The target is the glyoxalase-like domain-containing protein from Gordonia amarae.

Target sequence: MLELTDPEQKIQADDVRRTAEFWSAALGLSVSEAGDGAAALFDERHTVRMTVYPEQVGRQTLSKDTPIELRAYDTQDVVAAVERLTALGAGPLVGDSYPAHPGHASLTDPAGNVVSIRSALPAKPQ

Starting nanobody, numbered sequentially along the chain: QVQLQESGGGLVQPGGSLRLSCAASGSTSSIVAMGWYRQVPGKERELVATINRYGDTAFADSARGRFTISRGNAKNTVYLQMNNLKPEDTAVYYCWSQLLGRRDGDTWGQGTQVTVSS

Folding the sequences together gives this model.
Amino acid sequence: MLELTDPEQKIQADDVRRTAEFWSAALGLSVSEAGDGAAALFDERHTVRMTVYPEQVGRQTLSKDTPIELRAYDTQDVVAAVERLTALGAGPLVGDSYPAHPGHASLTDPAGNVVSIRSALPAKPQ
Amino acid sequence: QVQLQESGGGLVQPGGSLRLSCAASGSTSSIVAMGWYRQVPGKERELVATINRYGDTAFADSARGRFTISRGNAKNTVYLQMNNLKPEDTAVYYCWSQLLGRRDGDTWGQGTQVTVSS
Repeated sequence: MLELTDPEQKIQADDVRRTAEFWSAALGLSVSEAGDGAAALFDERHTVRMTVYPEQVGRQTLSKDTPIELRAYDTQDVVAAVERLTALGAGPLVGDSYPAHPGHASLTDPAGNVVSIRSALPAKPQ
Repeated sequence: QVQLQESGGGLVQPGGSLRLSCAASGSTSSIVAMGWYRQVPGKERELVATINRYGDTAFADSARGRFTISRGNAKNTVYLQMNNLKPEDTAVYYCWSQLLGRRDGDTWGQGTQVTVSS
């Protein structure tokens, strides 16, 4: 199971709906409009866990190079997460391949934001 | 609830082609991605090709260049065109879909056997 490490993640996207739908499917979060073209993603307790802003909203420019950090349970879950996020529309950081290393992987979301996935547990012995 | 119906599997010689089809029914408006995974007995299910509602595609390295994925006119059907098939493509192929807002929102078809042999 993938979880955001930040209590509330803020990101920017040129296509807010597309990026919000990606994260909604990836994390099992509901989506609502948040004004000024932004989208809020919230959990079953109605806590906002992520907000996706249009790139032209002037509140604060967010760096696309600051990773969105995700935690997976173990190394097998990191591998499964890379495959699942790729199927939902995640892109590579380098090339057209997403090799999962034990315990850590990096991708981009549909807006180009960097996504870092780390396991909570060490890899199984080889 | 979404149901997936697969068709098009079968026996083919090396170098041959097959086209798999998958039709989704039920609550299909919440589907954000569809595609195909495959499984060889004793191994884990692996991604073959996927397409999301925005047209982004993903392919396994072994499929890239030989397989293409597309959506049908109604957008609730996906097709996997498999060309230049090799014996290592032999597997059960499962249609897959992902629903919006679901933590465990994967939906799977029953599987269709593809066998590539002389």

Every structure and binding outcome here is predicted by computation, and none has been measured.

The first candidate carries T50I in CDR2, and the modelled interaction gets much weaker. The original threonine rests against the target's A87, while the isoleucine version cannot be placed reliably. A larger side chain without the hydroxyl may not suit this close contact.

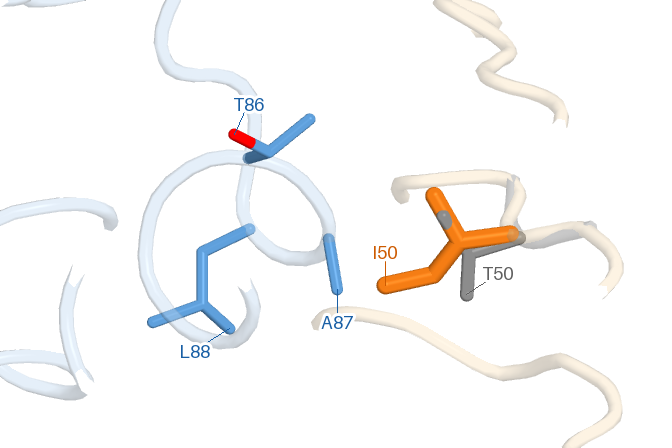
T50I laid onto the earlier pose near target T86, A87 and L88, with the old side chain gray, the new one orange and target residues blue. Only one of the repeated predictions is pictured each time, with dashes for its possible hydrogen bonds; the text goes by what most predictions agree on, which may be fewer bonds.

Y54E, also in CDR2, is far inferior by the score. The tyrosine lies against target R18 and hydrogen-bonds to target E21, and with glutamate no dependable pose emerges. The substitution probably costs the ring's packing while bringing a negative charge up to E21.

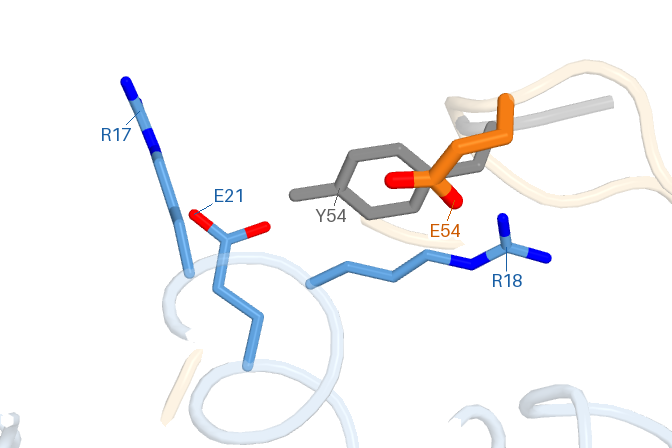
Y54E laid onto the earlier pose, beside target R17, R18 and E21.

With L99V in CDR3, the modelled interaction gets stronger. Leucine and valine both only graze target A25, so the contacts do not explain the gain. This candidate becomes the working design.

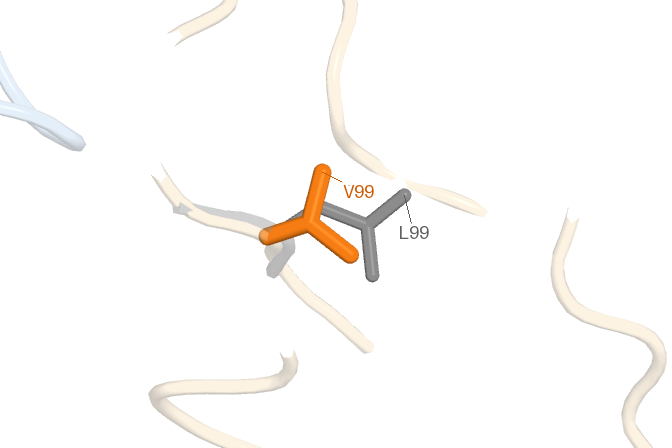
L99V, with no target residue near enough to be drawn.

Next door, L100V weakens the modelled interaction. The leucine packs against target E21, whereas valine merely brushes E21, S24 and A25. The shorter side chain seems unable to reach this helix properly, and the leucine stays.

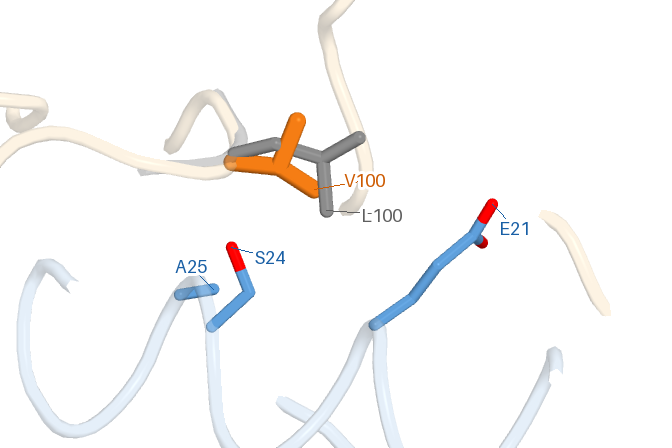
L100V facing target E21, S24 and A25.

T50Y scores as far inferior to the working design. The threonine's contact with target A87 gives way to a complex with no trustworthy pose. Tyrosine has a hydroxyl, yet it fares as badly as isoleucine, which suggests that room is limited here.

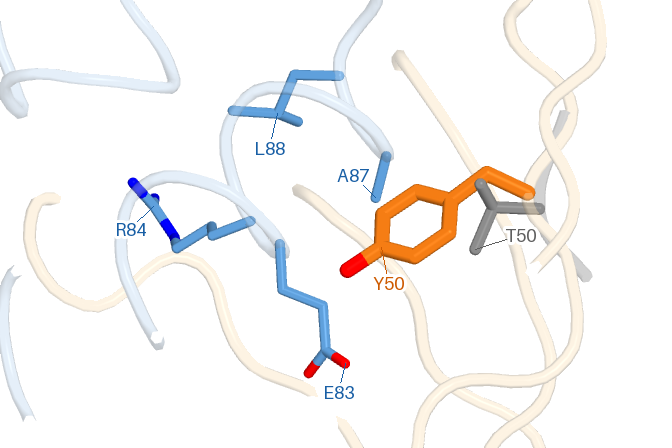
T50Y laid onto the earlier pose, among target E83, R84, A87 and L88.

A58V in CDR2 makes the modelled interaction much weaker. Both residues pack against target T86, but the surroundings change. The nanobody's framework residue L47 moves from target E83 to A87, and its N52 loses a hydrogen bond to the backbone of target L88. New hydrogen bonds, from nanobody T50 to the target's A87 backbone and from the nanobody's R103 backbone to target R84, do not compensate. The extra bulk appears to shift the nanobody along this helix.

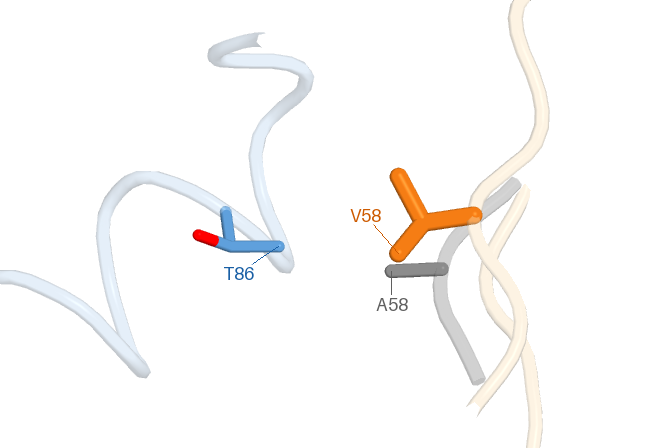
A58V next to target T86.

Y54T is far inferior by the score, and its binding pose is uncertain. Threonine offers a hydroxyl, but on a side chain probably too short to reproduce the tyrosine's bond to target E21 or its packing on R18.

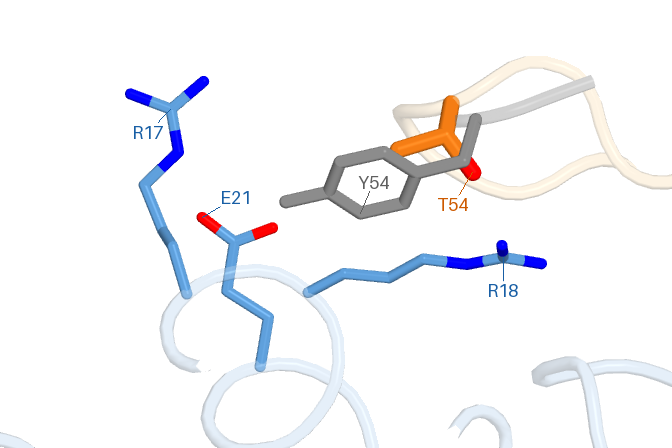
Y54T near target R17, R18 and E21.

D106E in CDR3 leaves the modelled interaction about the same. The aspartate has no stable contact with the target. The longer glutamate forms a salt bridge with target R84, and the backbone of nanobody L47 gains a hydrogen bond to target E83. Such bonds may repay little more than the cost of shedding water, and the substitution is not kept.

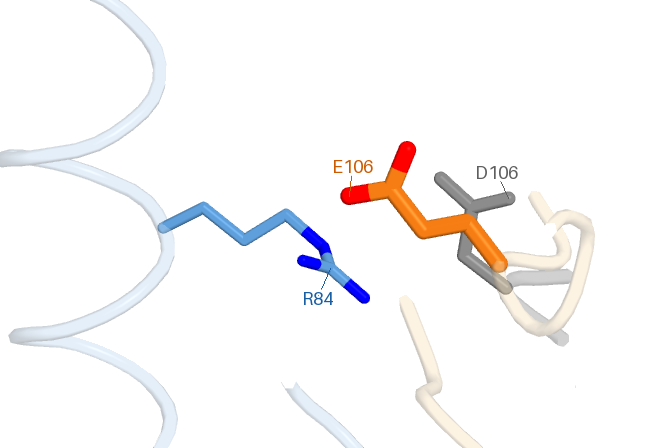
D106E alongside target R84.

L100M proves superior by the score. Where leucine packs on target E21 alone, methionine covers E21, S24 and A25, although nanobody Q98 loses its hydrogen bond to target R84. Taken with the valine result, this suggests that a long, flexible, nonpolar side chain best follows the helix surface. M100 joins V99 in the working design.

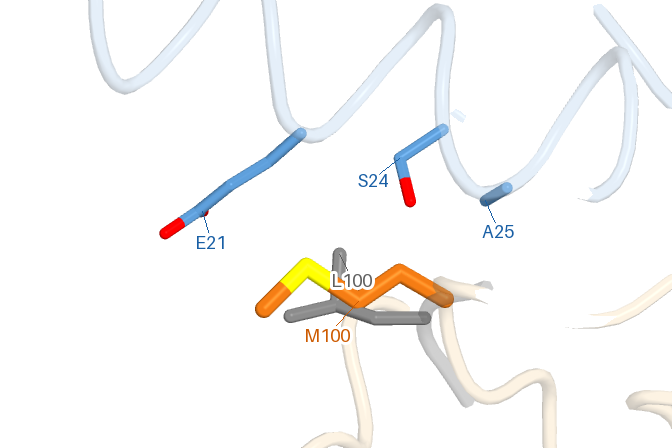
L100M against target E21, S24 and A25.

When CDR1 receives A33L, the modelled interaction gets much weaker. The alanine only skims target A87 and L88, and leucine packs against both. However, three other nanobody contacts disappear: L47 with target E83, W96 with A87 and M100 with A25. The leucine likely acts as a wedge, making its own contacts at the expense of others.

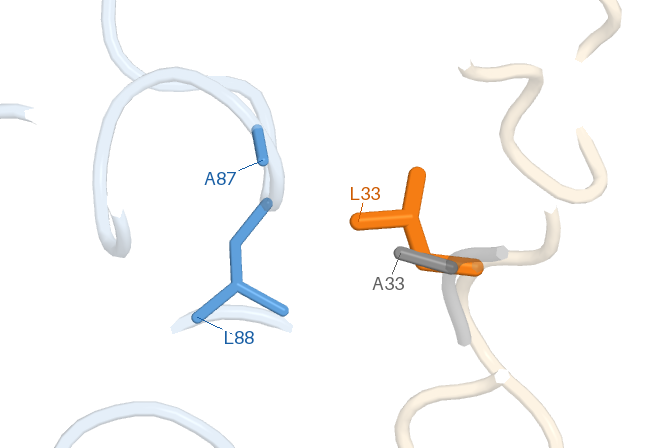
A33L beside target A87 and L88.

R102M in CDR3 makes no real difference to the score. Arginine and methionine each sit at the edge of contact with target G28, so the charge here seems dispensable. Nanobody Q98 regains its hydrogen bond to target R84, but the working design is unchanged.

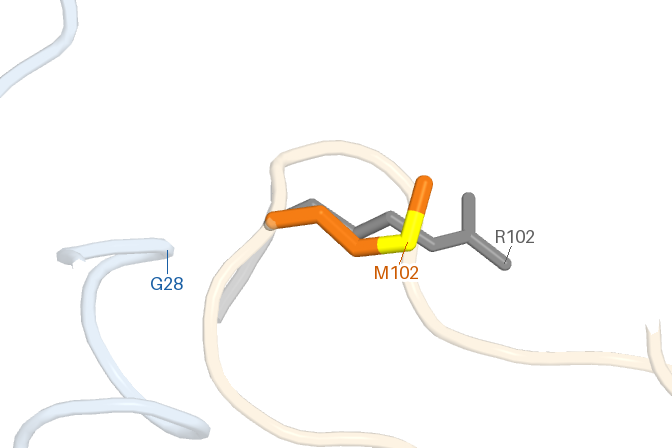
R102M near target G28.

Under Y54V the modelled interaction is much weaker. Valine still packs on target R18 but cannot hydrogen-bond to E21. Elsewhere in the nanobody, L47 trades target E83 for A87, N52 loses the L88 backbone and M100 loses S24, while V32 picks up E21 and T50 bonds to the A87 backbone. The rearrangement suggests that the tyrosine helps set the pose of the whole interface.

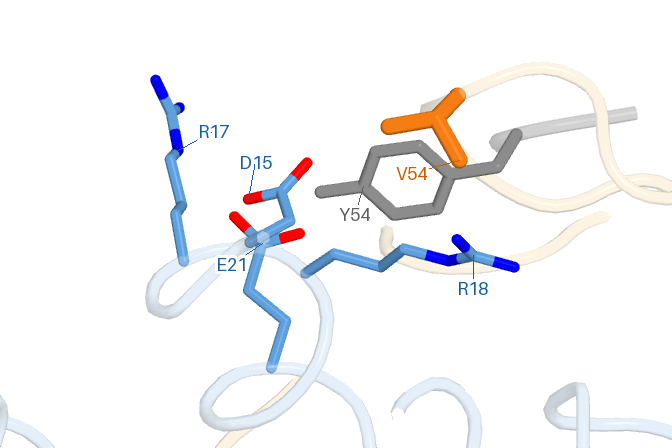
Y54V with target D15, R17, R18 and E21.

R53N in CDR2 comes out about level with the working design and is not adopted. The arginine packs on target E21 and forms a salt bridge with it, but also lies near the positive charge of target R17. Asparagine makes no lasting contact, so attraction and repulsion may be lost in similar measure. Nanobody Q98 also recovers its bond to target R84, and M100 gains contact with target V31.

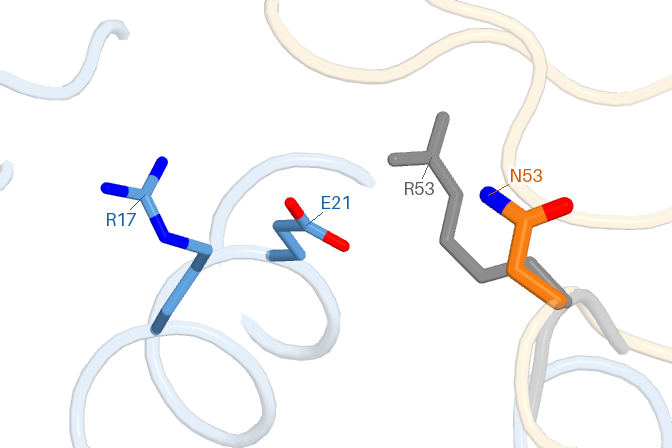
R53N close to target R17 and E21.

Y54E returns, now alongside V99 and M100, and is again far inferior by the score. Without the tyrosine's contacts to target R18 and E21, no reliable pose is found. The changes in CDR3 evidently do not make up for this loss in CDR2.

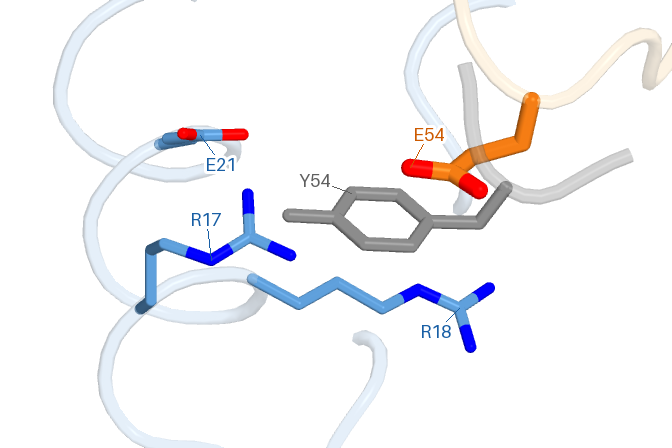
Y54E in the updated design, near target R17, R18 and E21.

The CDR3 substitution R103T makes the modelled interaction weaker. The arginine packs on target M1 and forms a salt bridge with E3, whereas threonine packs only on target L27. Nanobody R53 also stops packing on target E21, though Q98 regains its bond to R84. Length and positive charge seem useful for engaging the target's N-terminus, and the arginine is retained.

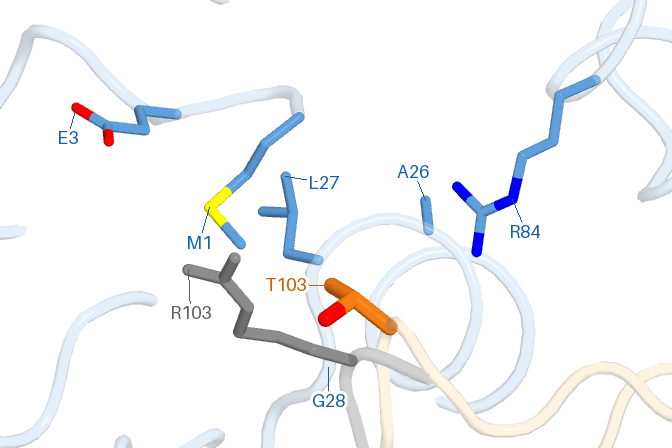
R103T amid target M1, E3, A26, L27, G28 and R84.

With Q98W in CDR3, the candidate is superior by the score. In the working design, the glutamine only packs on target L88. Tryptophan keeps that contact, adds packing on A25 and R84, and hydrogen-bonds to the A25 backbone. Its broad ring spans two target helices and its ring NH is a hydrogen-bond donor, which plausibly explains the gain. W98 is carried forward.

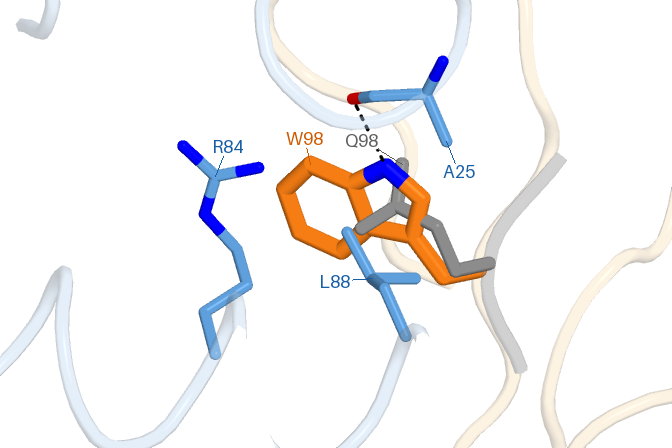
Q98W among target A25, R84 and L88.

D56N in CDR2 leaves the modelled interaction much weaker. The aspartate forms a salt bridge with target R18, and the asparagine version has no convincing pose. Since the two side chains are nearly the same shape, the negative charge is probably what matters. D56 stays.

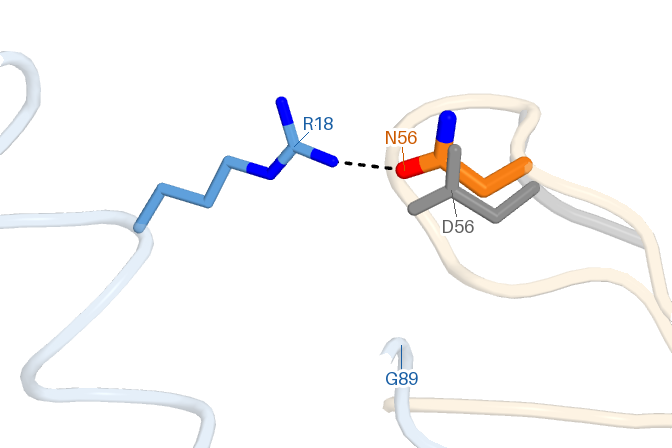
D56N near target R18 and G89.

The best design overall combines Q98W, L99V and L100M, all in CDR3. It is far superior to the starting nanobody by the score, and its interface is predicted with confidence.

Final sequence: QVQLQESGGGLVQPGGSLRLSCAASGSTSSIVAMGWYRQVPGKERELVATINRYGDTAFADSARGRFTISRGNAKNTVYLQMNNLKPEDTAVYYCWSWVMGRRDGDTWGQGTQVTVSS

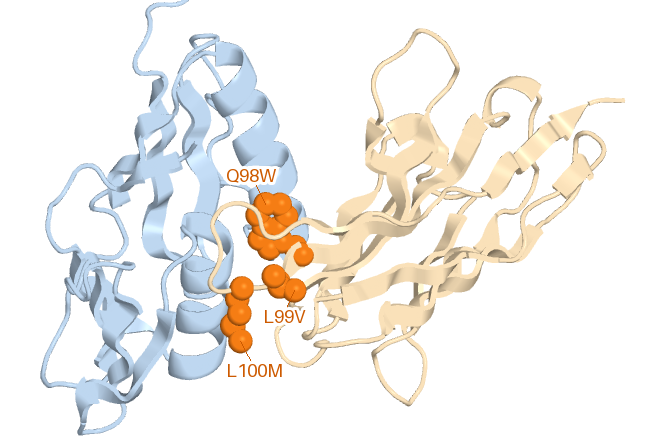
The final complex, with the target pale blue, the nanobody pale orange and the side chains that differ from the start as orange spheres.

The predictions favor a binder that holds two target helices, one bearing R18, E21, S24 and A25, the other E83 through L88. At the first, they favor the nanobody's Y54, with a ring for target R18 and a hydroxyl for E21, and a negative charge at nanobody position 56 to pair with R18. Smaller residues at 54, or a neutral amide at 56, are best avoided.

In CDR3, the predictions favor a large aromatic hydrogen-bond donor at 98 to bridge the helices, and a long nonpolar side chain at 100 to lie across target E21, S24 and A25. Arginine at 103 reaches target E3, and the G101 backbone bonds to target S24. Valine is preferred to leucine at 99, for reasons the contacts do not reveal.

Against the second helix, the nanobody's L47, N52 and W96 provide contacts that remain in the final design, though none is tested directly. Its A33, T50 and A58 are best left small, since every enlargement tried there sharply lowers predicted binding. The side chains at 53, 102 and 106 seem more tolerant, and a salt bridge lost at 53 or gained at 106 changes little. The predictions favor added contact where it leaves the existing fit intact.